Substitutions in a minibinder against an HTH hxlR-type protein

The target was an HTH hxlR-type domain-containing protein from the Terrabacteria group.

Target sequence: MNGNLKEEKKVFAANGIKNTGFYYTKSLIQGKYKLPILYCLQLDGPTRCNELLRKMETATFRSLTKALKELEADGLIIRKDYGEIPPPRVEYSLSERSRSLEPVLDAFCLWGQEHREDAVPMD

Starting binder sequence: MKPVSEMTEDEFFDMADRFMKRVDRRLNRMLANGEITPEQRRRRYQAYKFYIGPILEEWLAAHA

Predicted complex (target, then binder):
């Protein structure tokens, strides 16, 4: 796959935003919880489902599970079930594919660190 | 009540949603009555969610 930002401008002009690499990346991580889940797994490594639920304060069981299933279906996280000792325990971790996204996650963090002091207060 | 492992997806999430809705209603009443602060309400809500979180893991393990 050829990463070429000049080519991206041509794709956008000819075929619209939905055909850009930018849009593809957006489609994988959009929503309330996908980026936060990926970031938690980047920072903490393999993490129990219950711990992700705790960290995603606005998430319901339903909304967290939906995000996790979608990330798993897209090959971005790996689910591991530990049934050896009751009660059952489910953990998630980044896939090999997601590790190539880590520079993108880092960029989100660094931009936010630099610019959040510039923000107009939000009510 | 039947075991969590035997619940369908809809049954499980409807049960969890109803439980947290009851928690939400109780905490909102306590807030309105001045019994707790907004921060105490937030913390208690999250504590209840975390307390029942292991049943989500049980359901997920049964329906992988």

All structures and binding effects described here were computed, not measured.

Upon the substitutions L60A/A64V, the complex was predicted to form far less readily than with the starting binder, which served as the reference. Binder L60, in the second helix, had rested against target C49 and made a backbone hydrogen bond to R79, while binder A64, at the chain's end, only grazed target R79 and D81. The variant could not be placed reliably. Losing the leucine's bulk may have hurt, but the two effects could not be separated.

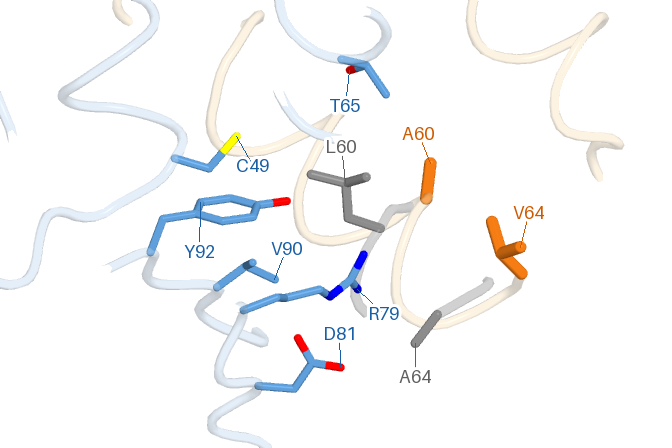
L60A/A64V laid onto the earlier design's pose near target C49, R79, D81 and V90, with old side chains gray, new ones orange and target residues blue. Throughout, dashed lines are the polar contacts of just the one model drawn; only those that persist from model to model count as bonds in the text.

When A61G was introduced, the predicted verdict for binding was impairment. Binder A61, in the second helix, had lightly brushed target R79, D81, P88 and V90, and glycine no longer reached P88. Glycine offers no side chain to bury and tends to loosen a helix, either of which could explain the loss.

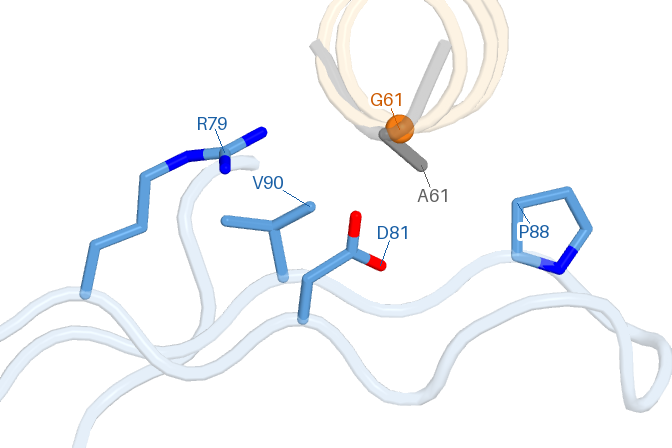
A61G beside target R79, D81, P88 and V90.

The binder bearing F13H was predicted to engage the target less tightly than the reference. Binder F13, in the first helix, lay against target F61, R62 and T65. Histidine kept these neighbours and added a hydrogen bond to the backbone of R62. The site probably valued a large nonpolar ring more than an extra polar bond.

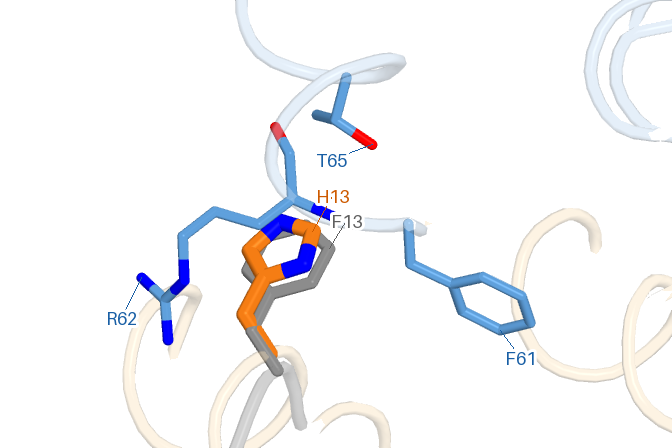
F13H against target F61, R62 and T65.

Carrying A64L, the binder formed a weaker predicted interaction than the reference. The terminal alanine had only skimmed target R79 and D81, and with leucine there the model found no dependable arrangement. A larger greasy group may suit those charged neighbours poorly, which would also fit the earlier variant containing valine here.

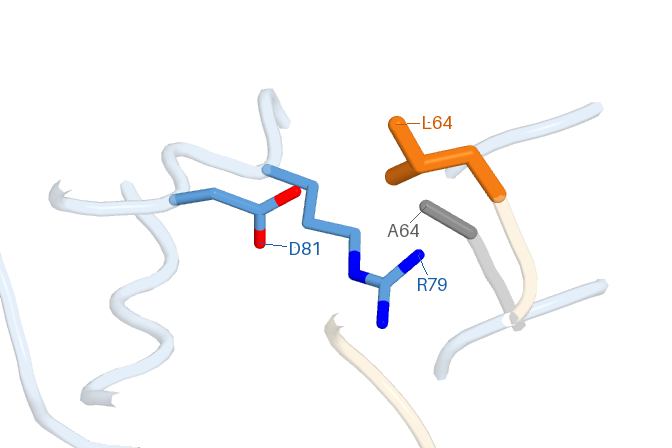
A64L near target R79 and D81.

With Q46R, the binder was expected to grip the target worse. Binder Q46, in the second helix, had leaned on target E57 and hydrogen-bonded to its backbone. Arginine traded that bond for a salt bridge to the same residue but brought its positive charge close to target R54. That repulsion may have outweighed the gains, which included new links from binder D10 to target R62 and from binder K49 to the target L53 backbone.

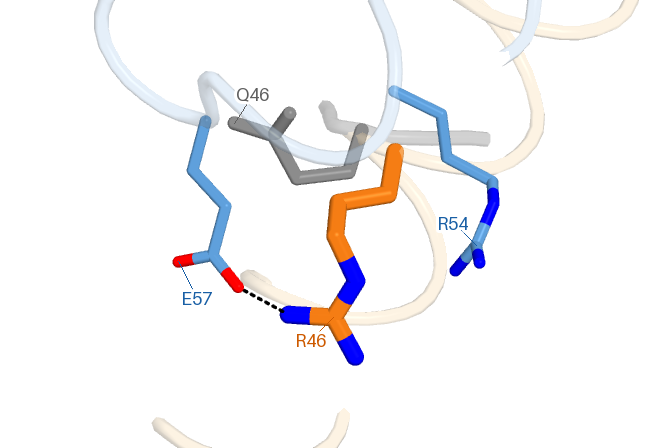
Q46R with target R54 and E57.

Next to the reference, the K49Q/E58W variant was predicted to bind far worse. Both positions sat in the binder's second helix. K49 had lain along target L53 and hydrogen-bonded to the backbone of target M56, E57 and A59, whereas E58 hardly met target P88. No trustworthy pose emerged. A shorter, neutral glutamine plausibly could not replace the lysine in that loop, although the bulky tryptophan may have contributed.

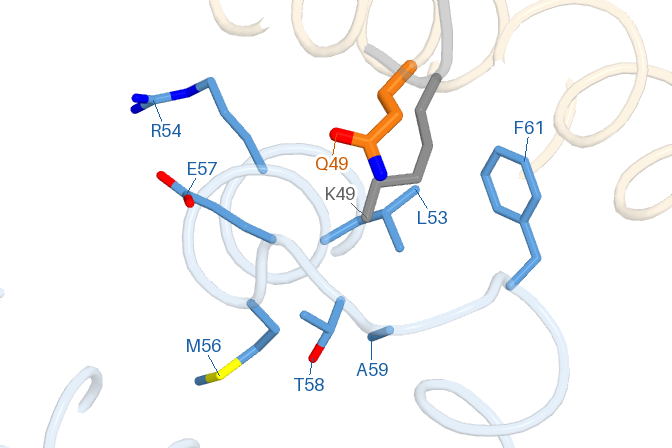
K49Q near target L53, M56, E57 and A59.

Upon F12K/D14G, the modelled complex formed far less readily. In the binder's first helix, F12 had nestled against target F61, and D14 had made a salt bridge with target R62. The variant's position on the target was uncertain. It put a charge at a nonpolar contact, removed an acid and introduced a flexible glycine into a helix, so no single cause could be assigned.

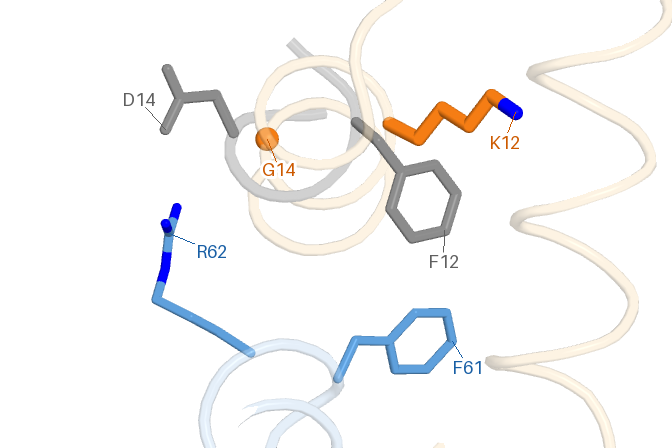
F12K/D14G laid onto the earlier design's pose by target F61 and R62.

When P54D was introduced, the predicted verdict was improvement, and this variant became the reference. Binder P54, within the second helix, had made only glancing contact with target N50. Aspartate hydrogen-bonded to N50 and formed a salt bridge with target R48. Other contacts shifted too: binder M20 replaced F12 against target F61 and binder D10 paired with target R62, while binder Q46 and K49 each gave up a bond to the target's backbone. The new polar contacts may have helped, but so may the removal of proline, which lacks the amide hydrogen a regular helix needs.

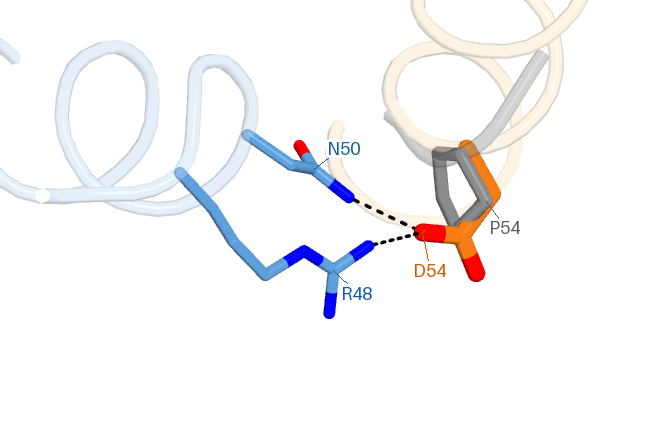
P54D with target R48 and N50.

The binder bearing K49R was predicted to engage the target more tightly than the reference, and the substitution was kept. The lysine had touched target L53 and F61 and bonded to the backbone of target E57 and A59. Arginine preserved all this, extended the backbone bonding to L53 and M56, and also lay against target E57. Its broad guanidinium group can donate hydrogen bonds in several directions, which probably suited the carbonyls of this loop.

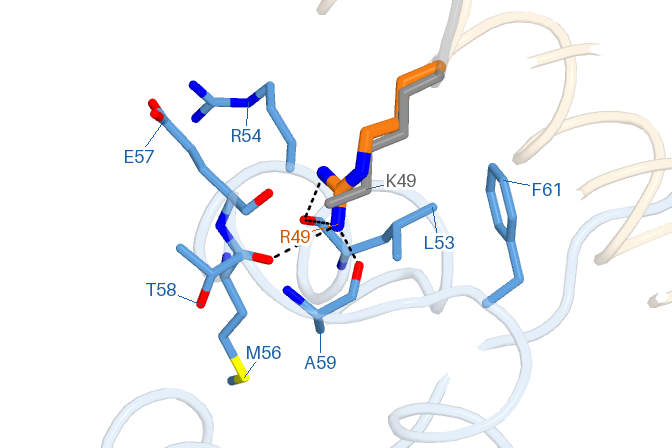
K49R among target L53, M56, E57, A59 and F61.

Carrying A16G/F50Y, the binder formed a weaker predicted interaction than the reference. Binder A16, in the first helix, had sat against target F61, which glycine scarcely reached. In the second helix, tyrosine retained the contacts of F50 with target N50 and R54 and added a hydrogen bond to target E51. Binder E57 and A61 meanwhile lost their packing on target V90 and P88, respectively. The lost methyl group was a plausible cause, but neither substitution was tested alone.

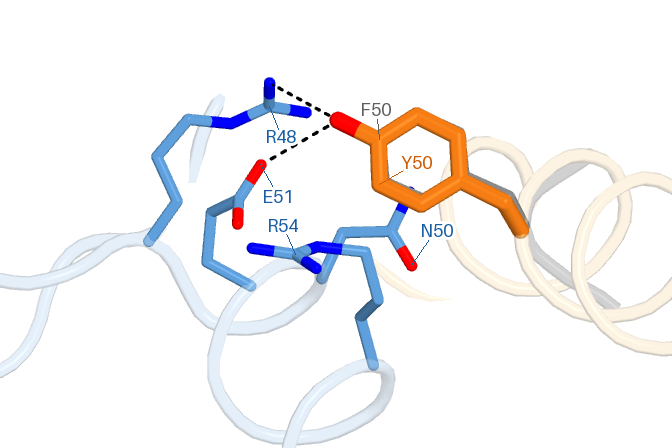
F50Y near target N50, E51 and R54.

With A61I, the binder was expected to grip the target better, making this the new reference. The alanine had been resting only on target P88, whereas isoleucine spread across D81, G83, P88 and V90. Binder E57 also gained a hydrogen bond to the target C49 backbone. Together with the earlier glycine result, this suggested that the patch rewarded added nonpolar surface.

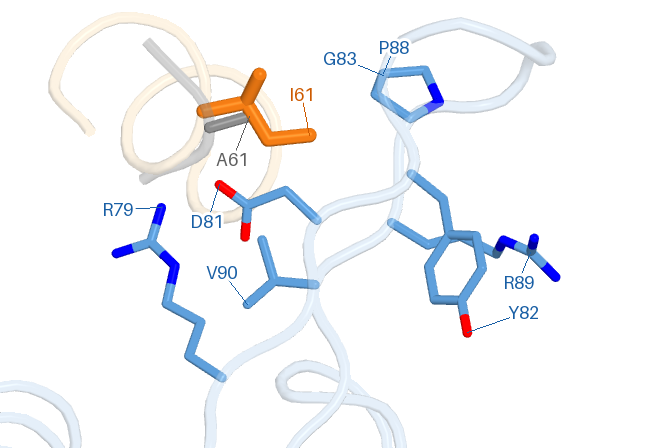
A61I against target D81, G83, P88 and V90.

Next to the reference, the D14E/Y48A variant was predicted to bind about equally well, and it was not adopted. The salt bridge from binder D14 to target R62 dwindled to a faint contact with glutamate. Binder position 48, in the second helix, had no consistent target partner as either tyrosine or alanine. That particular salt bridge therefore seemed dispensable, perhaps because binder D10 could also pair with R62.

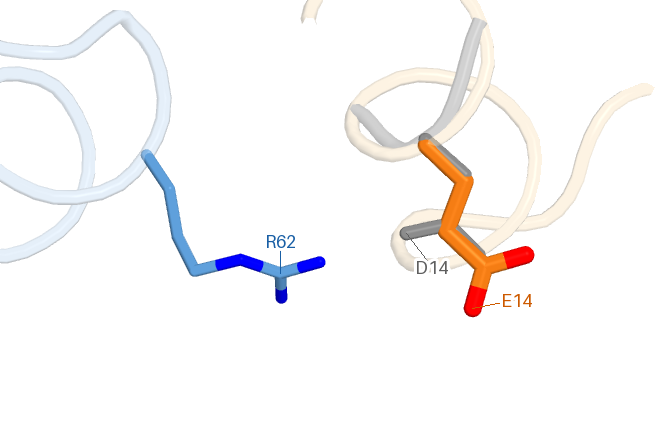
D14E beside target R62.

Upon I52N, the complex was predicted to form less readily. Binder I52, in the second helix, had pressed against target F61, and asparagine still did so. Binder M20 lost contact with that ring while binder L56 gained it. A polar amide is costly to bury against an aromatic face, which probably explained why keeping the contact was not enough.

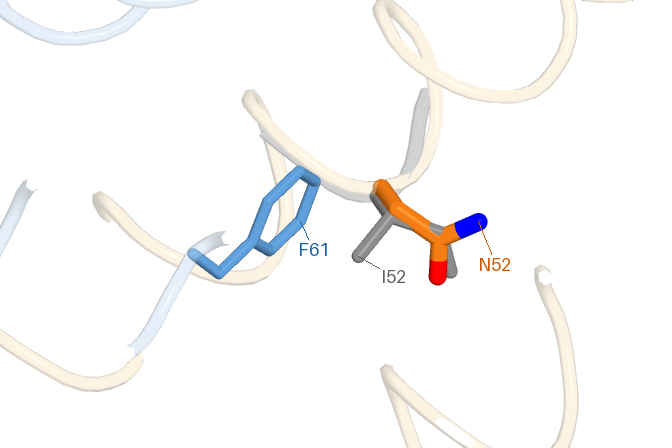
I52N against target F61.

When L60F was introduced, the predicted verdict was impairment. Phenylalanine kept the backbone hydrogen bond to target R79 and the contact with V90 that binder L60 had made, and it also packed against target C49, T65 and R79. These wider contacts did not explain the decline, though the rigid ring may have fitted less comfortably than leucine.

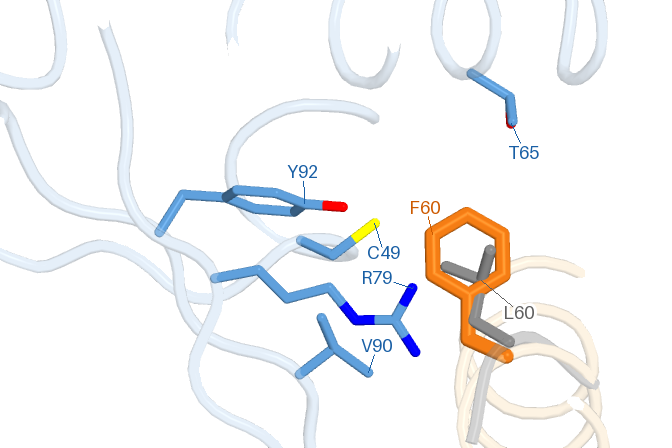
L60F among target C49, T65, R79 and V90.

The binder bearing I61V was predicted to engage the target about as tightly as the reference, which kept its isoleucine. Valine held on to target D81 and P88 but no longer packed against G83 or V90. A branched nonpolar side chain apparently sufficed, with little owed to the extra reach of isoleucine.

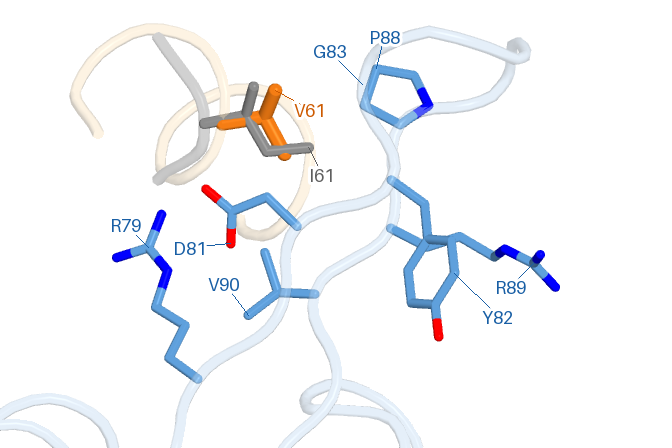
I61V near target D81, G83, P88 and V90.

Carrying F50L/D54K, the binder formed a stronger predicted interaction than the reference, and both substitutions were retained. Binder F50 had lain against target N50. Leucine kept the backbone hydrogen bond to N50 but settled on target L53 and R54. Lysine gave up the bonds from binder D54 to target R48 and N50 and only skirted those residues. Binder Q46 moved from target E57 to a hydrogen bond with the R54 backbone, and binder E57 lost its bonds to the backbone of target C49 and N50. Better leucine packing might have driven the gain, but neither substitution was isolated. The aspartate's salt bridge was evidently not essential, lending weight to proline removal as a reason for the earlier improvement.

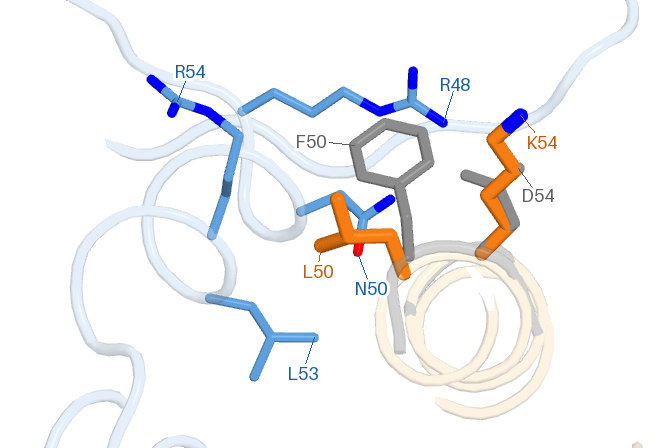
F50L/D54K with target R48, N50, L53 and R54.

That variant was the best design overall. It differed from the start by K49R/F50L/P54K/A61I, had a confidently modelled interface and was predicted to bind far better.

Final binder sequence: MKPVSEMTEDEFFDMADRFMKRVDRRLNRMLANGEITPEQRRRRYQAYRLYIGKILEEWLIAHA

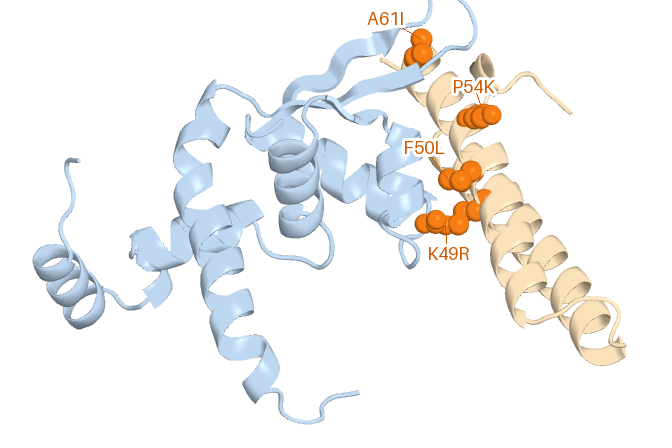
The whole final complex, with the target pale blue, the binder pale orange and the side chains that differ from the start as orange spheres.

For this target, the predictions favored nonpolar cover for target F61, supplied by binder F13, A16, M20 and I52, and an arginine at binder position 49 to bond with the target backbone from L53 to A59. They favored leucine at binder position 60 and isoleucine or valine at 61, facing the target surface around D81, P88 and V90. Leucine at binder position 50, against target L53 and R54, was favored in combination with lysine at 54, where leaving out proline seemed to matter more than charge. Binder acids met the target's basic residues throughout: E9 with K69, D10 and D14 with R62, and E57 with R48, although only the D14 bridge was probed and it appeared expendable.

The predictions disfavored polar replacements at binder positions 13 and 52, arginine at 46 close to target R54, phenylalanine at 60 and leucine at 64. Every variant that put glycine into a helix also fared worse. Overall, the models favored side chains suited in shape and polarity to their site, and an added hydrogen bond or salt bridge was no guarantee of tighter predicted binding.